The target is the DNA-binding protein YbaB from Pseudonocardiaceae.

Target sequence: MNGDVLDPDAARERLAAWRERAEQVAANTQAMSERINEVKVSASDPQGLAEVTVDSTGSLVDLRLTDEIKRKAPAVVARAVMTALGLARNQAADRSQEIVTDTLGADSAAGREIAQRLGDRLRSGPAAEEPATPARRPPDDDEDYDVTSDFRS

Starting minibinder: GDRDEEKRLLGIGMILVQSRVFMKEFEEMREEDLRALEEEREERERERERDEEDEREFREREAVFDGLYMEAFREVHEMFIRQLIDAI

This is the structural model for those sequences.
């Protein structure tokens, strides 16, 4: 028995509510986009060799190295930077997803899809496969590296 | 630069997702109304009371619903298009 569904005035009300929701979401999208575009996060590798800062696109915007790199092989430092980059991009994804949920609500289908796409984009990249630790080598190259003795060309 | 372009593409992507979600909801609302109208038509068929006057009234109601849905679609579709143009 769908008498109310068949009433054009009831249809007008449903469509007006739908349109109003669409207008609110459209307005909120600009504010949400601006908040996401302001995201910057920093992360350090577990050894404290590098600190990486990324922006909302996952791009590296700052890199700081500690004095500890003086005692490490260059390859170890490079790996530390890539690890820090992956951690920073993961945090940027988490912050961006929080902004989407805060703005659109946890129950929003659009919000869930937007958050998924942001996470996929930010966590995808050169550091995306770094978290796999079972095949890590012993840290022999981490210690007391002496550049002058081993890599003469 | 490339960062500005990537930020713009992210904004465009958000608009496209929202447009798709709301247009899917629109289609679901439209399908429900059309199903209800067909159910009413089937009920009248069982009573064999569909004459030319009943057919004219049914077509008139259907046209009203079509008009309402087309107007709403146009307004929201234009809103999303404008957002996309502004994002470019």

All structures and changes in binding described here are computed predictions, not laboratory measurements.

The first step applies L10Y and E25P to the starting design, which serves as the template. In the binder's first helix, Leu10 packs against target Leu118, while Glu25 touches target Trp18 and pairs with target Arg21. The mutations are predicted to destabilize the complex greatly, and no reliable pose emerges. Proline probably disrupts the helix as well as removing a salt bridge, though tyrosine may contribute.

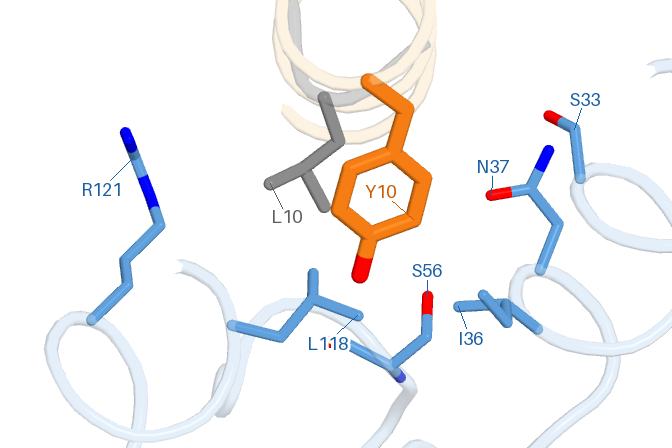
L10Y, with the old side chain gray, the new one orange, and target residues including Asn37 and Leu118 blue. Each close-up shows one of several predicted models, with close polar atoms joined by dashes; the discussion ignores those that don't recur across predictions.

Next come E40P, F65R and L68M. Binder Glu40 touches target Leu6; on the second helix, Phe65 lies against target Leu6, Pro8 and Ala11, and Leu68 against target Arg12. Predicted binding is essentially unchanged, so the template stays. Binder Arg65 hydrogen-bonds to the backbone of target Leu6 but nears the like-charged Arg14, effects that may cancel. Binder Met68 touches target Pro8 and Arg12.

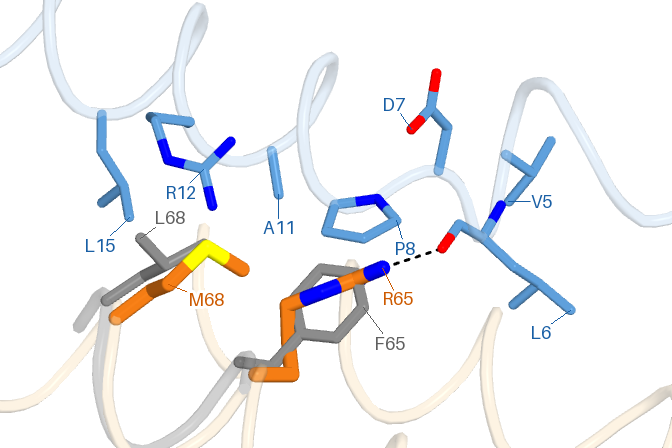
F65R and L68M near target Leu6, Pro8, Ala11 and Arg12.

Q18E and F22E alter the middle of the first helix. Binder Gln18 hydrogen-bonds to target Thr29 beside Val25 and Ile114, and binder Phe22 rests on target Trp18, Arg21, Ala22 and Val25. The result is a predicted loss, with no dependable pose. Burying carboxylates against this largely nonpolar surface is probably costly.

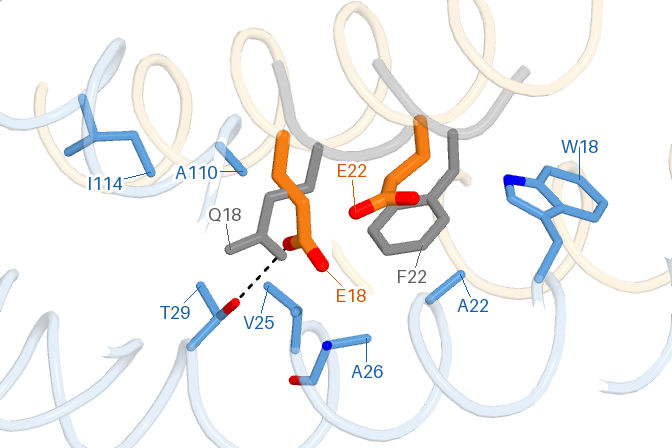
Q18E and F22E with target Trp18, Val25, Thr29 and Ile114.

The following step combines R20I and A36P. Binder Arg20 forms a salt bridge with target Glu113, although close to Arg117, and binder Ala36 touches target Leu6. Predicted binding is weaker, and the binder's placement becomes uncertain. The missing charge pair or a proline-distorted helix could be responsible.

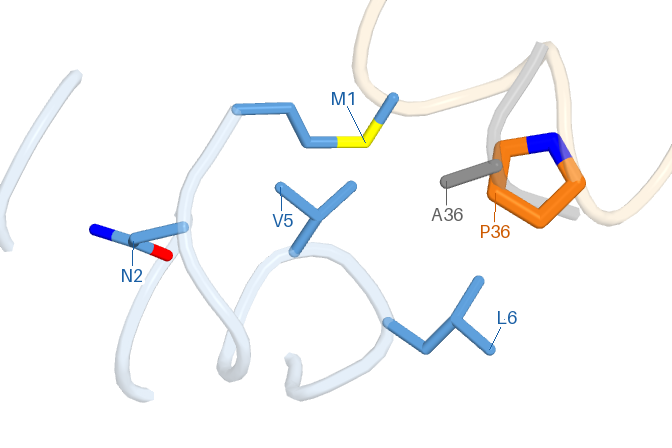
A36P near target Val5 and Leu6.

F22Y, M29I and A72V each replace a binder residue that touches target Trp18. Together they are predicted to impair binding, and the variant cannot be placed with confidence. An added hydroxyl may fit poorly here, and β-branched isoleucine and valine are less favorable in helices than the residues they replace.

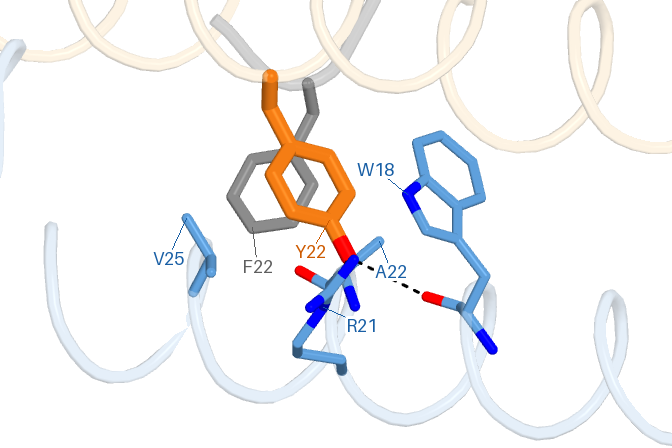
F22Y beside target Trp18, Arg21, Ala22 and Val25.

L16E changes a binder residue with no lasting target contact, while F22V shrinks the side chain lying between target Trp18 and Val25. There is no appreciable predicted change, and the template is retained. Binder Glu16 only grazes target Arg117. Binder Val22 loses target Arg21 but still meets Trp18, Ala22 and Val25, suggesting that a small nonpolar group suffices.

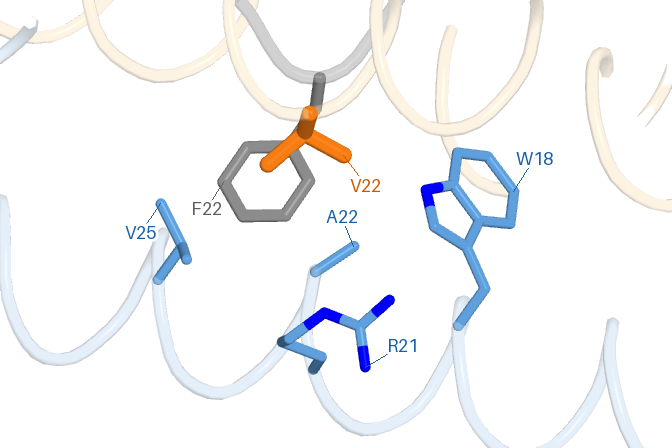
F22V with target Trp18, Arg21, Ala22 and Val25.

In the step combining M14F and E39R, binder Met14 starts among target Ser33, Ile36, Ile114 and Leu118, whereas binder Glu39 has no persistent partner. The pair is predicted to stabilize the complex, and this variant becomes the template. Binder Phe14 keeps the methionine's contacts and adds target Met32, so its broad, rigid ring plausibly fills the hydrophobic site better. Binder Arg39 also lacks a steady contact, though an indirect contribution remains possible.

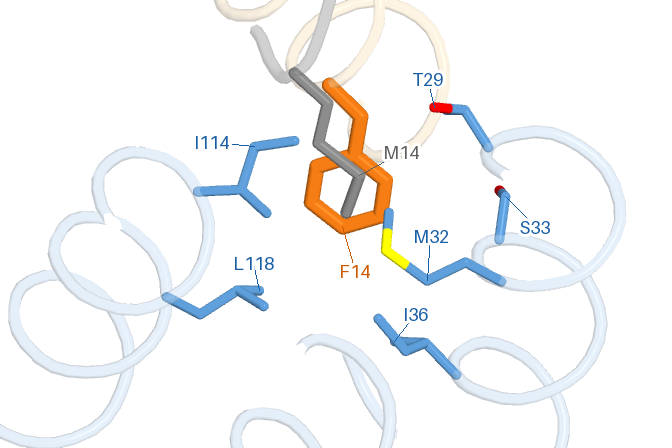
M14F among target Met32, Ser33, Ile36, Ile114 and Leu118.

L10R, D33V and M79L follow. Binder Leu10 touches target Leu118, binder Asp33 pairs with target Arg14, and binder Met79 lies along target Ala22, Glu23 and Ala26. Predicted binding is improved, and all three mutations are carried forward. Binder Arg10 hydrogen-bonds to target Asn37 and Ser56, including the serine's backbone, so a long hydrogen-bond donor appears to suit this polar edge. Binder Val33 trades a salt bridge for packing on target Val5, and binder Leu79 loses target Ala22. Elsewhere, binder Glu6 gains a salt bridge with target Arg121.

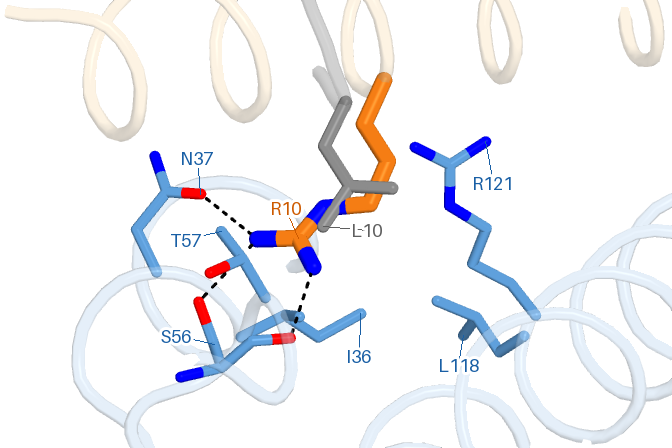
L10R near target Asn37, Ser56, Leu118 and Arg121.

E52P and F65H both lie in the second helix. Binder Glu52 makes no regular target contact, while binder Phe65 covers target Leu6, Asp7, Pro8 and Ala11. A large predicted gain makes this the new template. Binder His65 touches less of the target but packs on its Leu6 and hydrogen-bonds to that residue's backbone. Arginine made such a bond without a net gain; histidine may benefit from being compact and mostly uncharged. Binder Pro52 stays off the interface, and the contacts alone do not explain the size of the effect.

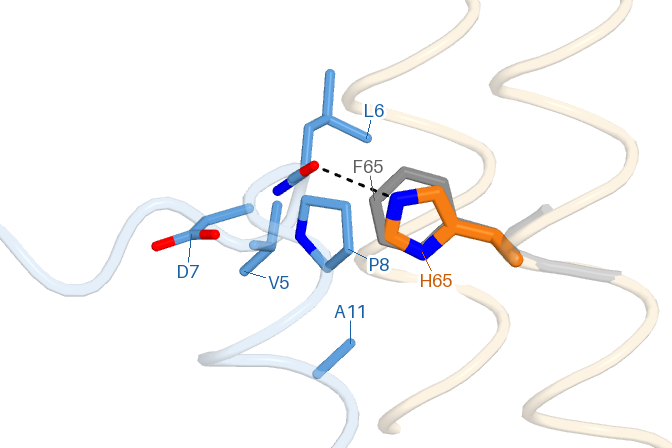
F65H beside target Leu6, Asp7, Pro8 and Ala11.

Another step brings K7I, R20P and F73L. Binder Lys7 lies against target Asn37 and Thr57, binder Arg20 pairs with target Glu113, and binder Phe73 brushes target Trp18. Predicted binding is sharply reduced, leaving no trustworthy pose. Proline at 20 is the leading suspect, since it removes a salt bridge and probably bends a heavily engaged stretch of helix.

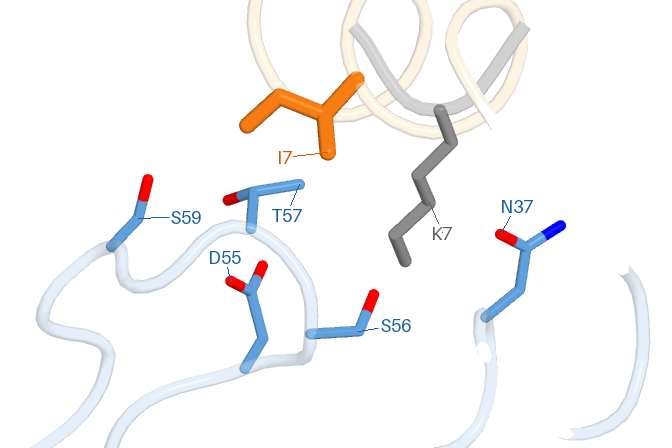
K7I laid over the template's pose, near target Asn37, Ser56 and Thr57.

R3S and R61M each remove a binder arginine. Arg3 pairs with target Asp55 and touches Ser59 and Val61, while binder Arg61 scarcely reaches target Leu6. Predicted binding holds roughly level, and neither mutation is kept. Binder Ser3 hydrogen-bonds to target Asp55 and Thr57, perhaps compensating for the salt bridge, and binder Met61 settles against target Leu6.

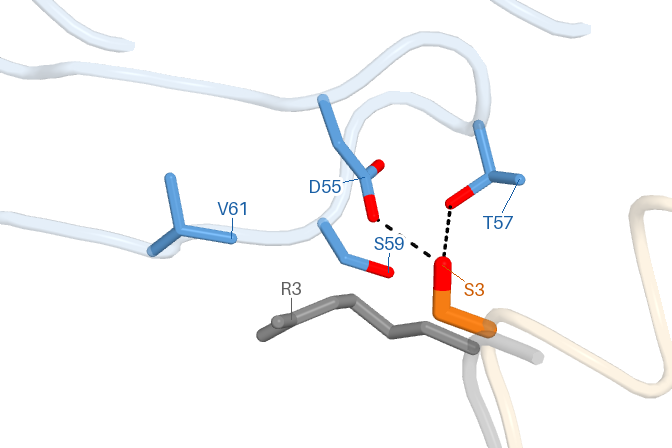
R3S with target Asp55, Thr57, Ser59 and Val61.

F22V, F26V and L68A shorten several nonpolar side chains. Binder Phe22 and Phe26 both touch target Trp18, Phe26 also meets target Leu15, and binder Leu68 rests on target Arg12. The predicted loss is large. Binder Val22 gives up target Arg21, Val26 gives up target Leu15, and Ala68 leaves target Arg12 and just skims Leu15. Since F22V was tolerated earlier, the other mutations, or the cumulative thinning of the packing, are likelier causes.

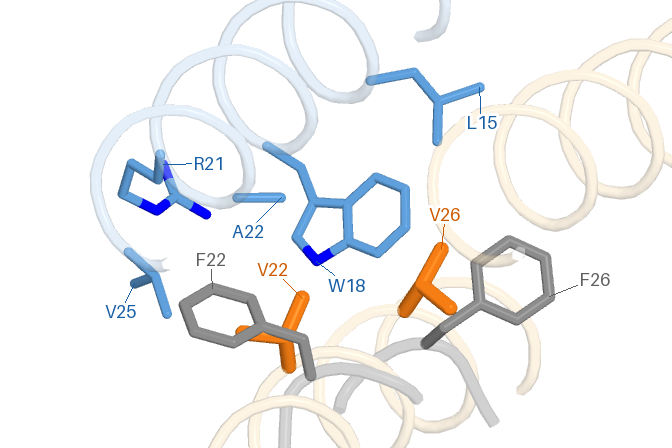
F22V and F26V near target Leu15, Trp18 and Val25.

Next are E6D, F26M and A72V. Binder Glu6 touches target Thr57 and pairs with Arg121; binder Phe26 and Ala72 both contact target Leu15 and Trp18. The combination is predicted to destabilize the complex. Binder Met26 and Val72 keep those partners, but the shorter Asp6 loses the salt bridge. A72V has now appeared in two weakened variants, hinting that this site prefers alanine, although neither isolates it.

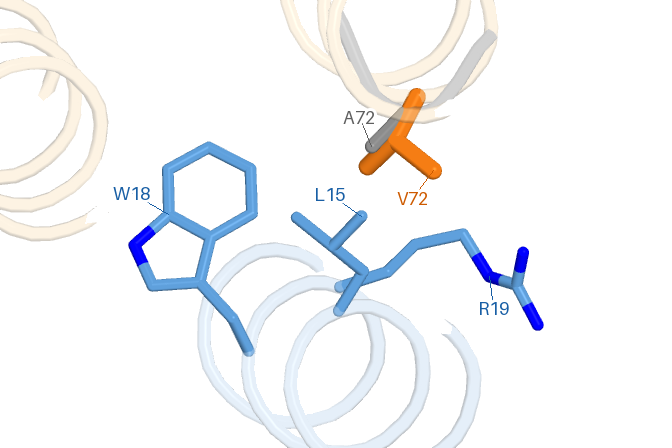
A72V against target Leu15, Trp18 and Arg19.

Y69F and F73M modify aromatic residues of the second helix, where Tyr69 packs on target Leu15 and Phe73 lightly touches target Trp18. Predicted binding is about the same, and the template stands. Binder Phe69 preserves the Leu15 contact, so the hydroxyl seems dispensable, while binder Met73 has no stable target partner.

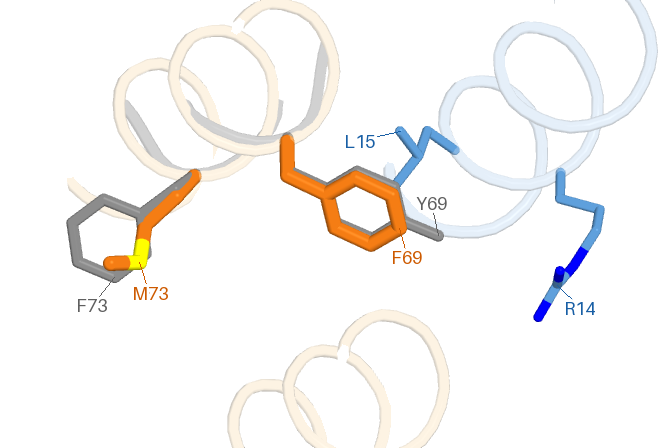
Y69F and F73M near target Arg14 and Leu15.

L37K and F73H introduce polar groups where binder Leu37 meets target Leu6 and binder Phe73 skirts target Trp18. They bring no clear predicted gain or loss and are set aside. Binder Lys37 and His73 only graze those partners, and binder His65 shifts its hydrogen bond to the backbone of target Val5. These margins appear adaptable.

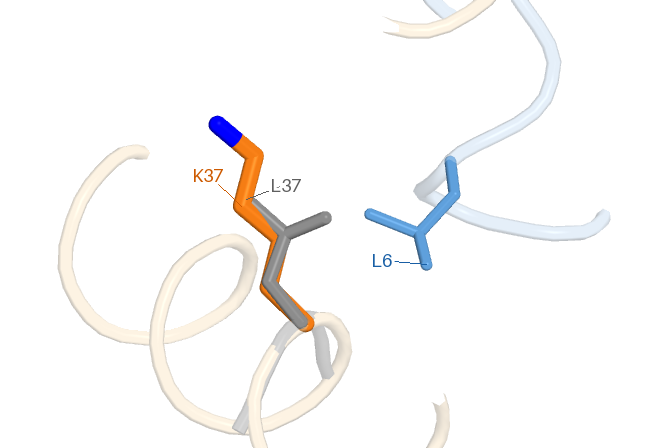
L37K beside target Leu6.

V21Y, F26G and R61M are then combined. Binder Val21 touches target Ala109 and Ala110, binder Phe26 packs on target Leu15 and Trp18, and binder Arg61 lies at the fringe of target Leu6. Predicted binding is stronger, and the variant becomes the template. Binder Tyr21 retains both alanines and adds packing and a hydrogen bond with target Glu113, a plausible source of the gain. Binder Met61 meets target Pro8. Binder Gly26 hardly touches the target, so a large side chain there is evidently not essential.

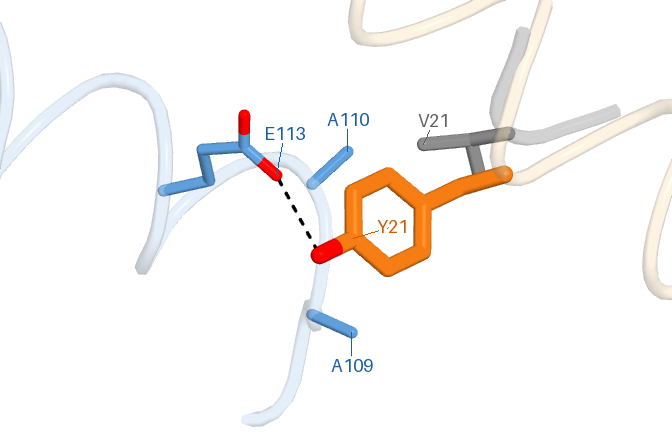
V21Y with target Ala109, Ala110 and Glu113.

G13E accompanies F22V in the next step. Binder Gly13 has no consistent target contact, and binder Phe22 still spans target Trp18, Arg21, Ala22 and Val25. Predicted binding is effectively unchanged, so the template remains. Binder Glu13 forms a salt bridge with target Arg117, but binder Glu6 loses its pairing with target Arg121, possibly offsetting it. Binder Val22 again keeps the nonpolar contacts.

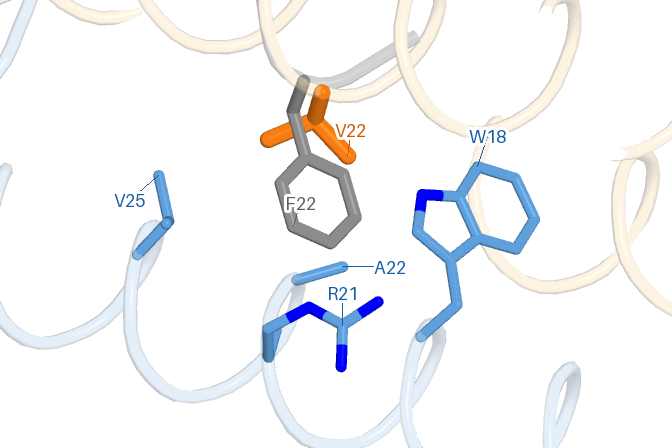
F22V near target Trp18, Arg21, Ala22 and Val25.

F14Y, L68Y and E75D change binder Phe14 in its hydrophobic site, Leu68 against target Arg12, and Glu75, which pairs with target Arg19. The predicted effect is neutral, and the mutations are not adopted. Binder Tyr14 loses target Ile36, Tyr68 touches target Pro8 and hydrogen-bonds to Arg12, and Asp75 preserves the salt bridge. Small gains and losses may balance.

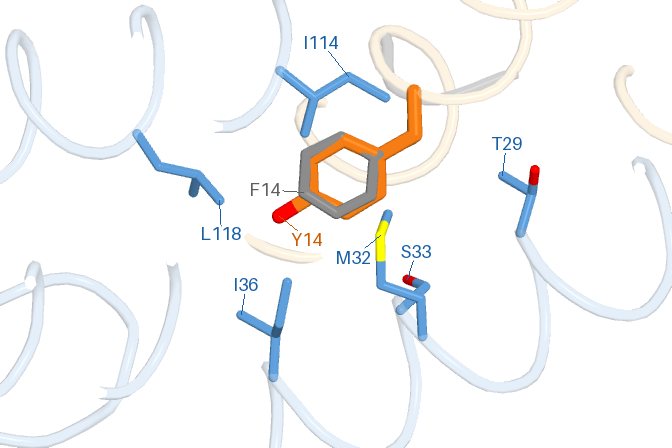
F14Y among target Met32, Ser33, Ile36, Ile114 and Leu118.

The best design is therefore the template carrying L10R, M14F, V21Y, F26G, D33V, E39R, E52P, R61M, F65H and M79L. Its interface is modelled with confidence, and its predicted binding is far stronger than that of the start.

Final sequence: GDRDEEKRLRGIGFILVQSRYFMKEGEEMREEVLRALEREREERERERERDPEDEREFREMEAVHDGLYMEAFREVHELFIRQLIDAI

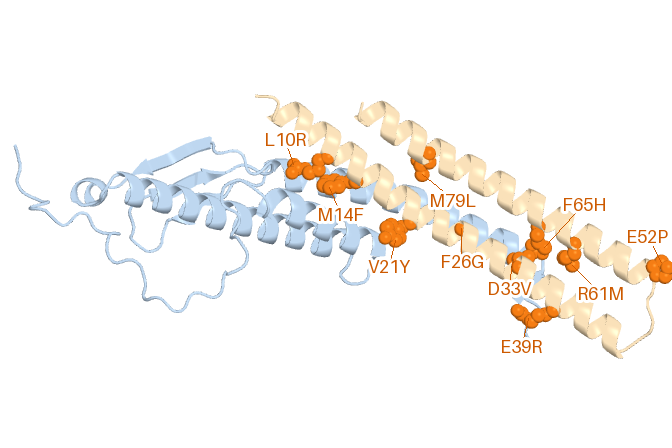
The final complex, with the target pale blue, the binder pale orange, and side chains that differ from the start as orange spheres.

For this target, the predictions favor a nonpolar core bordered by polar contacts, although every step combined mutations and individual roles remain inferences. Binder position 14 suits an aromatic ring against target Met32, Ile36, Ile114 and Leu118. Around target Trp18, the favored choices are phenylalanine or valine at binder position 22, alanine at 72, and the original Met29 and Val76. At the borders, they are binder Arg10 facing target Asn37 and Ser56, Tyr21 reaching target Glu113, and His65 meeting the backbone of target Leu6. Binder Gln18, Glu6, Arg20 and Glu25 are worth retaining opposite target Thr29, Arg121, Glu113 and Arg21, respectively, as is a sizeable side chain at binder position 68.

The predictions disfavor proline at binder positions 20, 25 and 36, though it is tolerated at 40 and 52. They also argue against placing acids at both 18 and 22, or trimming 22, 26 and 68 together.